The target is a gamma-butyrobetaine hydroxylase-like N-terminal domain-containing protein. The site lies mostly along its beta strands, with contributions from nearby loops and a helix.

Target sequence: MSIGNPQPTSLNARTQSRVLEVAFDDGKEFSLPFELLRVSSPSAEVRGHGPGQETLQTGKRDVGIVGIEPVGNYAIKPIFSDQHSSGIFTWDYLYWLGENQAQVWQEYLEKLQAAGFAGETGRDAPMPVKGGGSCGTKH

The binder is a nanobody, numbered sequentially rather than by an antibody scheme.

Starting sequence: QLQLVESGGGLVQAGGSLRLSCTASGSTKRMGWFRQGPGKEREFVASILWSFGIAYYVDSVKGRFTISRDNAKNTLYLQMNSLKSEDTAVYYCAAADSYNLDDWDHWGKGTRVTVSS

Here is the predicted structure of the unmutated complex.
């Protein structure tokens, strides 16, 4: 077991429960909802190029993972059912999500509320149309 | 044409162990094991993402079976421990040309495992 550099030993995309189960060689096992992975995707379409440039993801409650592509020896690229496949999830990022998923999820729900969605209704809403001034293609 | 040849099946007592092997004639993206018990449909057992050696297992074998591979020999393994009578089946090696989780393109002829009580 390598401290500070855990390596995955298994990945399981459970379609019925919509979770990615990830086990690491340090004995940790995480169950990461597909929606969490999708809205936290480390892609330019979600994160932009720095703090404050993130695009709030909505309508992802029922997203699936239909494929998993390896990237080098350090990451995976999940292929989501909404055709998003540009997020490269490193082993370190998956591990961090596993340890912090409650906080990450709560922050996402707070972003939905700040954007005007009552409770969790943004999880079912289509991606919002940006009010005038959008300078680029939505993700 | 990719060829998959299984070996290592046999008769074993409940609680015992067996190791299955499957040699592929060329490279693949994913490999896995399926099984078909008497009077049952073929079911998934375990798979491996070839480049990483990262595994996935059906719940009923988790903790008892270990899938692994030897990249230099193009050989997939299934170490089966703590065998139960319900593990009795013909075990099939499978390989996939894509990373789509539902696609399995190549199949071996199978190797029989019988677990006696």
């Amino acid at each position: 077991m390598s401290i500070g550099n855990p390596q995955p030993t298994s990945l399981n995309a459970r379609t019925q429960s919509r979770v990615l189960e990830v086990a690491f060689d340090d004995g940790k096992e995480f169950s990461l909802p597909f929606e969490l992975l999708r809205v936290s995707s480390p892609s330019a379409e979600v994160r932009g190029h720095g703090p404050g440039q993130e695009t709030l993801q909505t309508g992802k409650r029922d997203v699936g993972i239909v494929g998993i592509e390896p990237v080098g020896n350090y990451a995976i690229k999940p292929i989501f059912s909404d055709q998003h496949s540009s997020g490269i999830f490193t082993w370190d990022y998956l591990y961090w999500l596993g340890e912090n998923q409650a906080q990450v999820w709560q922050e996402y729900l707070e972003k939905l509320q700040a954007a005007g969605f009552a409770g969790e209704t943004g999880r079912d809403a289509p991606m919002p149309v940006k009010g005038g001034g959008s300078c680029g293609t939505k993700h | 044409q990719l060829q998959l040849v299984e070996s290592g099946g046999g008769l074993v007592q409940a609680g015992g162990s067996l190791r299955l092997s499957c040699t592929a004639s060329g490279s693949t993206k994913r490999m896995g094991w399926f099984r078909q018990g008497p009077g049952k449909e073929r079911e998934f057992v375990a798979s491996i993402l070839w480049s990483f050696g990262i595994a996935y297992y059906v719940d009923s074998v988790k903790g008892r079976f270990t899938i692994s591979r030897d990249n230099a020999k193009n050989t997939l393994y299934l170490q089966m421990n703590s065998l139960k009578s319900e593990d009795t089946a013909v075990y099939y090696c499978a390989a996939a040309d894509s990373y789509n989780l539902d696609d399995w393109d190549h199949w071996g002829k199978g190797t029989r495992v019988t677990v006696s009580s």

In the starting complex, the binder's CDR2 region lies against target L11, P70 and W91, while CDR3 pairs with the backbone of target V66 and I68. All structures and effects on binding are computed, not measured. Each variant makes one substitution in the incumbent, the best design so far.

What does A55T do, given that binder A55 forms a backbone hydrogen bond with target L11?

Prediction: Binding is essentially unchanged, and alanine stays. Threonine makes the same bond, which needs no particular side chain.

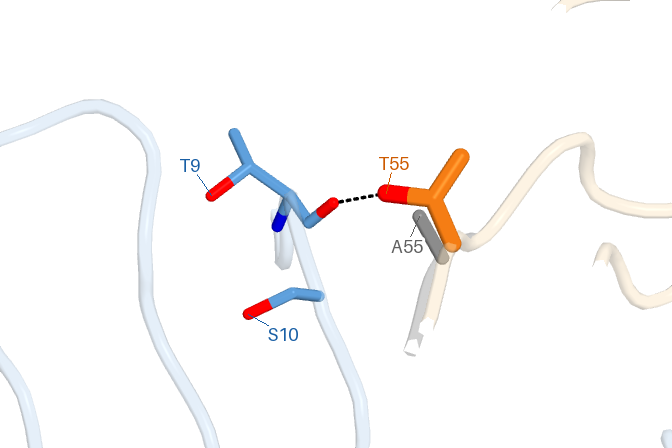
A55T beside target T9 and S10, with the old side chain gray, the new one orange and target residues blue. Dashes in these pictures mark polar contacts in a single prediction; the text goes by what most predictions agree on, which may be fewer bonds.

Binder L101, in CDR3, rests against target V66 and pairs with its backbone. How does L101H fare?

Prediction: Binding is reduced, so leucine remains. The variant cannot be placed reliably, leaving its contacts unknown, though a polar ring may be a poor partner for valine.

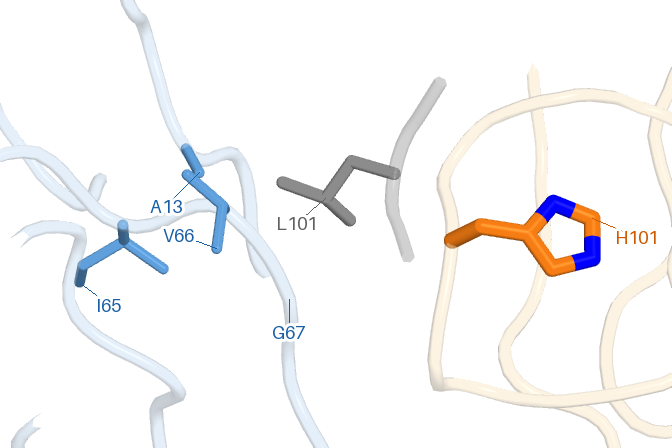
L101H laid onto the incumbent's pose, near target A13, I65, V66 and G67.

What happens with I54Y, where the CDR2 isoleucine nestles among target P8, S10, L11 and W91?

Prediction: A loss, and the incumbent stands. No dependable pose emerges, but tyrosine is plausibly too large for this mostly nonpolar spot.

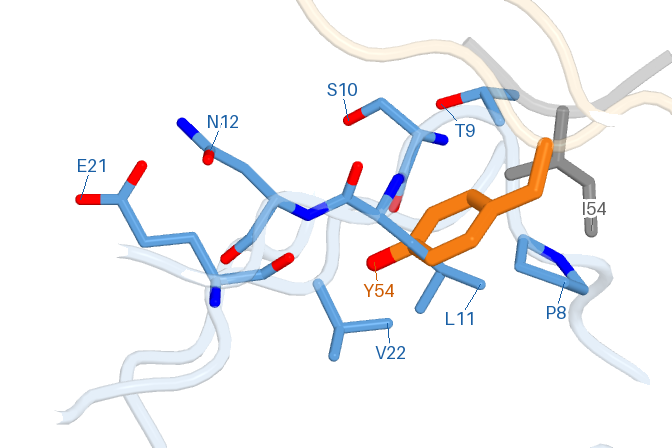
I54Y overlaid on the incumbent's pose, with target residues including P8, S10 and L11.

Just past CDR2, binder Y56 lies against target L11 and N12. What follows from Y56M?

Prediction: A large gain makes this variant the incumbent. Methionine touches the same residues, so the contacts do not explain the difference. Its flexible chain may simply fit more easily than a rigid ring.

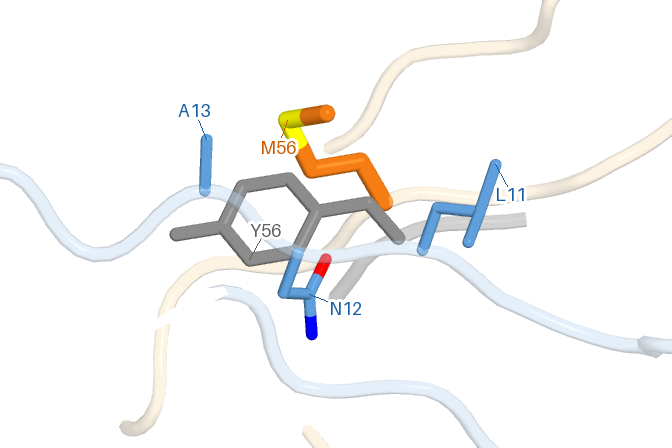
Y56M next to target L11, N12 and A13.

Binder L49, in CDR2, only grazes target I68. What is the effect of L49Y?

Prediction: Binding is improved, and Y49 is carried forward. Tyrosine packs against target I68 and P70 and hydrogen-bonds to the I68 backbone. This fuller engagement apparently outweighs contacts lost elsewhere, those of binder F52 with target G72 and N73 and of binder L101 with target G67. F52 also picks up target I76.

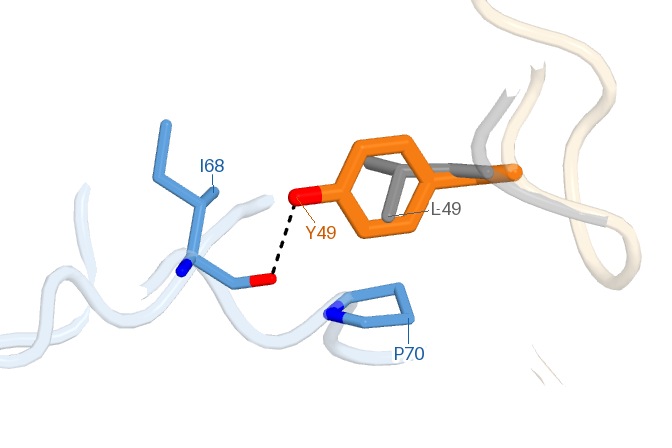
L49Y with target I68 and P70.

How about N100I, at a CDR3 position that brushes target V66 and G67?

Prediction: The result is a gain, and I100 joins the incumbent. Isoleucine makes only light contact with target V66, G67 and I79. Meanwhile, binder L101 regains target G67, and binder M56 leaves target N12. A nonpolar side chain probably suits this patch better than an amide.

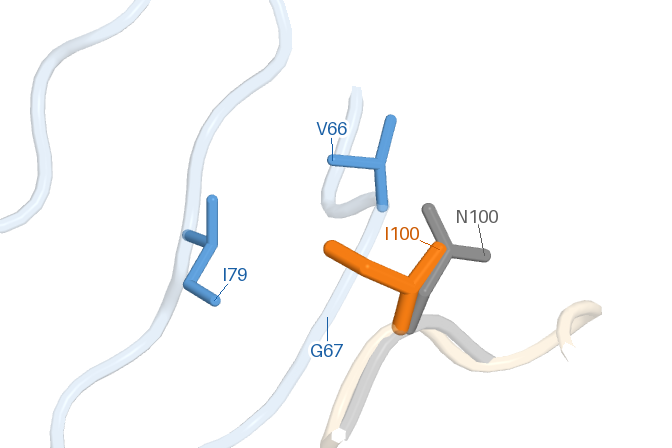
N100I near target V66, G67 and I79.

Binder A55 holds target L11 through its backbone. Does A55H make a difference?

Prediction: There is no appreciable change, so A55 is retained. Histidine keeps the bond to target L11, adds hydrogen bonds to the T9 backbone and leans on T9 and S10. Extra contacts need not raise predicted affinity.

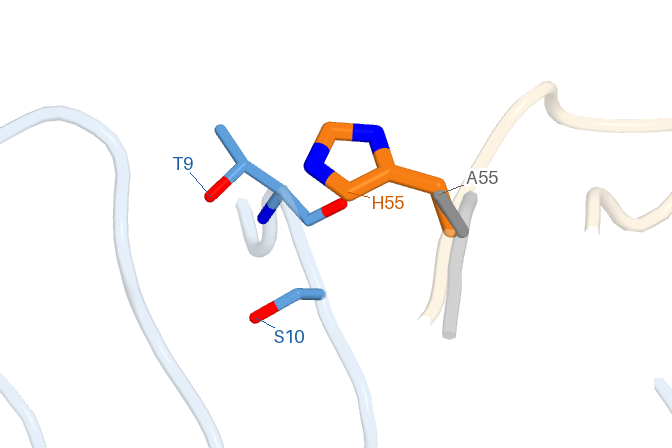
A55H alongside target T9 and S10.

Binder Y49 contacts target I68 and P70 and hydrogen-bonds to the I68 backbone. Where does Y49T lead?

Prediction: To a loss, and threonine is not adopted. It reaches only target P70, probably being too short to engage I68.

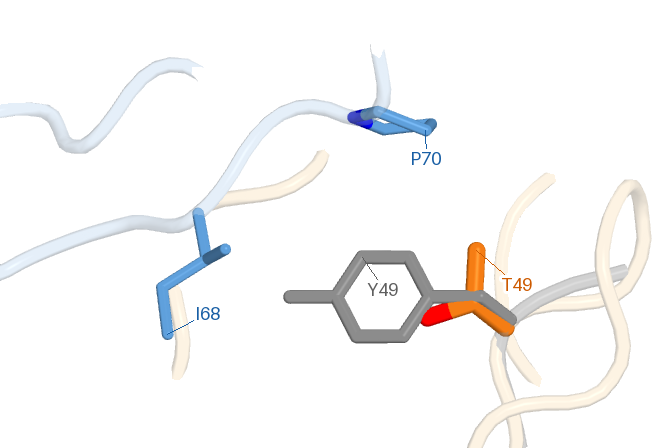
Y49T beside target I68 and P70.

And Y49I, which replaces the same tyrosine, with its hydrogen bond and its packing against target I68 and P70?

Prediction: Binding is improved, and I49 enters the incumbent. Isoleucine touches both residues without the hydrogen bond. Comparing leucine, tyrosine, threonine and isoleucine suggests that a snug fit against both is what counts. New contacts elsewhere may also help: binder Y57 hydrogen-bonds through its backbone to target R14, binder K62 forms a salt bridge with target E29, and binder I100 settles onto target I79.

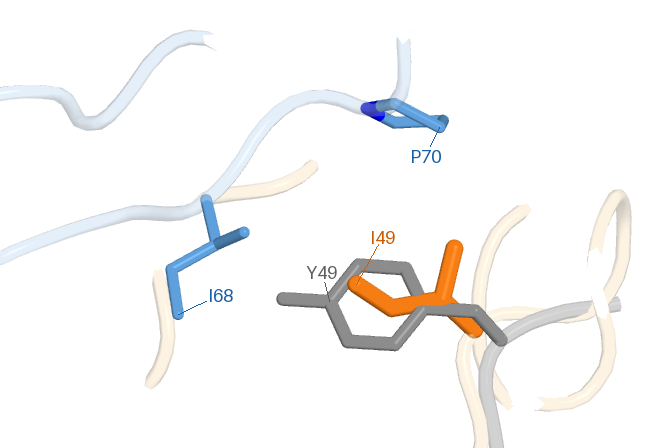
Y49I with target I68 and P70.

Binder S51, in CDR2, sits just within reach of target P70 and N73. What comes of S51W?

Prediction: Binding stays about level, and serine is kept. Tryptophan lies against target P70 and hydrogen-bonds to the G72 backbone, yet these additions bring no evident benefit.

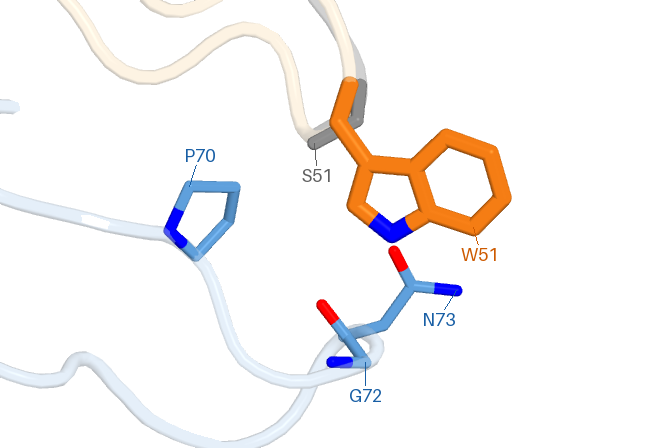
S51W near target P70, G72 and N73.

Next door, binder F52 presses against target P70, I76 and W91. How does the design respond to F52V?

Prediction: With little change, so the incumbent keeps F52. Valine retains only target P70, which suggests that the ring's contacts with I76 and W91 are dispensable.

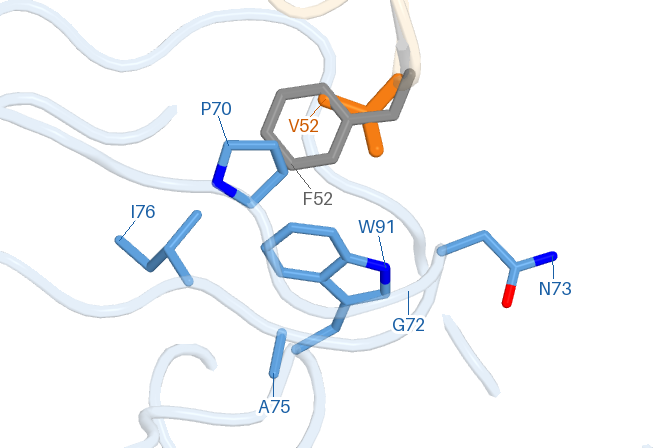
F52V among target residues including P70, I76 and W91.

What if that phenylalanine, against target P70, I76 and W91, undergoes F52W instead?

Prediction: Binding is sharply reduced, and F52 stays. Tryptophan keeps those partners and hydrogen-bonds to the backbone of target G72. However, binder A55 loses a backbone bond to target T9 that the incumbent has by now acquired. The larger ring may push the neighboring strand pairing out of place, which would fit the tolerance for smaller valine.

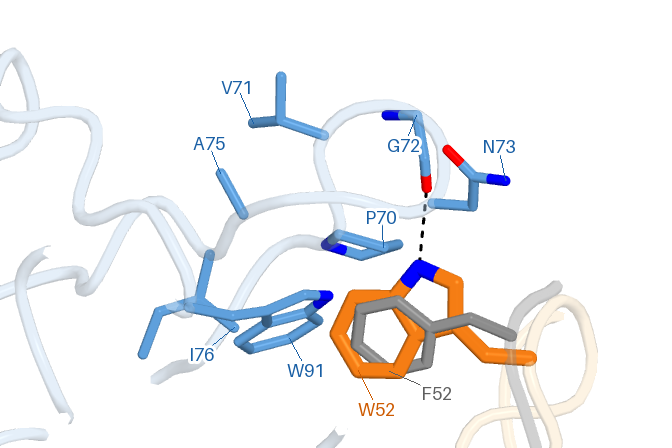
F52W with target residues including P70, G72, I76 and W91.

Binder S51 still only skims target P70 and N73. What does S51Q bring?

Prediction: Neither a clear gain nor a clear loss, and serine remains. Like tryptophan here, glutamine meets target P70 and bonds to the G72 backbone. The position seems indifferent among the side chains tried.

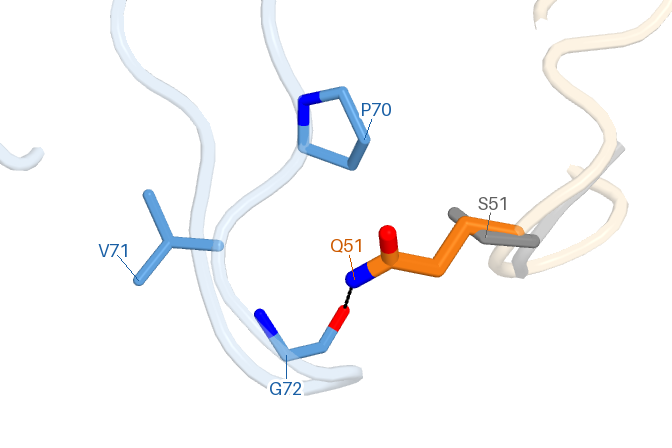
S51Q next to target P70, V71 and G72.

Binder L101 now touches target V66 and G67, besides bonding to the V66 backbone. How does L101V compare?

Prediction: It brings a loss, leaving leucine in place. Valine preserves both interactions with target V66 but misses G67. Binder A55 also loses its bond to target T9, while binder M56 gains contact with target I68. Taken with the histidine variant, this suggests that both reach and aliphatic character matter.

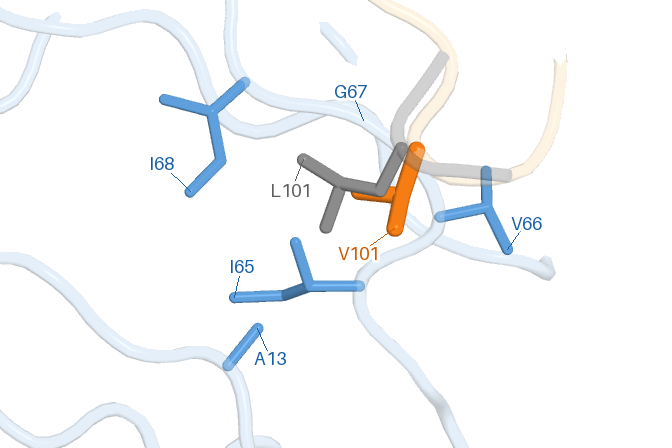
L101V near target A13 and I65 through I68.

In CDR3, binder Y99 pairs with the backbone of target I68 and lies across I68, E69 and P70. What is the outcome of Y99V?

Prediction: The loss is large, and Y99 is retained. Valine keeps the backbone bond and its contacts with target I68 and E69, but falls short of P70. Binder I100 also parts from target I79, although binder F52 gains target N73. The broad tyrosine ring probably covers the proline and steadies CDR3 along the strand.

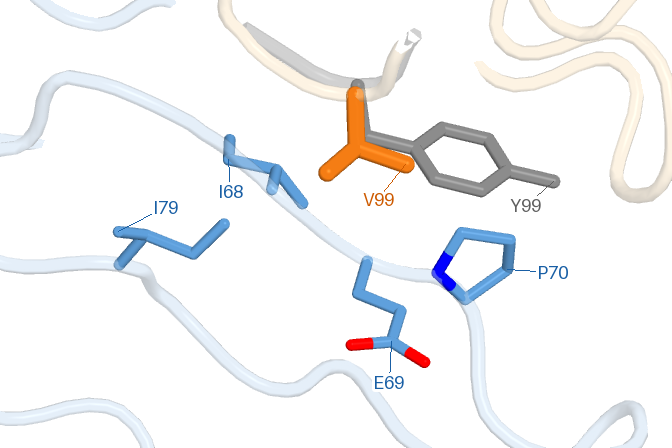
Y99V with target I68, E69, P70 and I79.

The best design overall combines L49I, Y56M and N100I. Its predicted binding is greatly improved over the start, and its interface is modelled with confidence.

Final sequence: QLQLVESGGGLVQAGGSLRLSCTASGSTKRMGWFRQGPGKEREFVASIIWSFGIAMYVDSVKGRFTISRDNAKNTLYLQMNSLKSEDTAVYYCAAADSYILDDWDHWGKGTRVTVSS

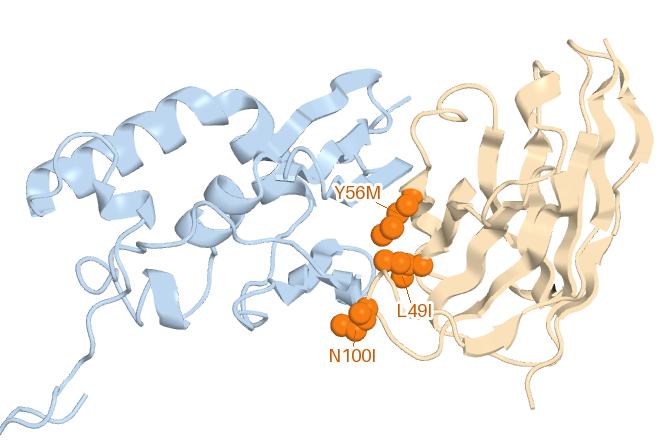
The whole final complex, with the target pale blue, the binder pale orange and the side chains that differ from the start as orange spheres.

So what does this target want from a binder? The predictions favor backbone pairing along two stretches. Binder A55 and Y57 follow target T9, L11, N12 and R14, while binder Y99 and L101 follow target I68 and V66. Binder D59 adds a salt bridge to target R14, and binder K62 to target E21 and E29, although each also lies near a like charge and neither is varied.

Around that frame, the predictions favor well-fitted, largely nonpolar side chains on the binder: isoleucine at 49 against target I68 and P70, isoleucine at 54 and 100, methionine at 56, the tyrosine ring at 99 and leucine at 101. Positions 51 and 55 tolerate the alternatives tried without benefiting, and 52 accepts phenylalanine or valine. They disfavor threonine at 49, tyrosine at 54, histidine or valine at 101 and, most strongly, tryptophan at 52 and valine at 99.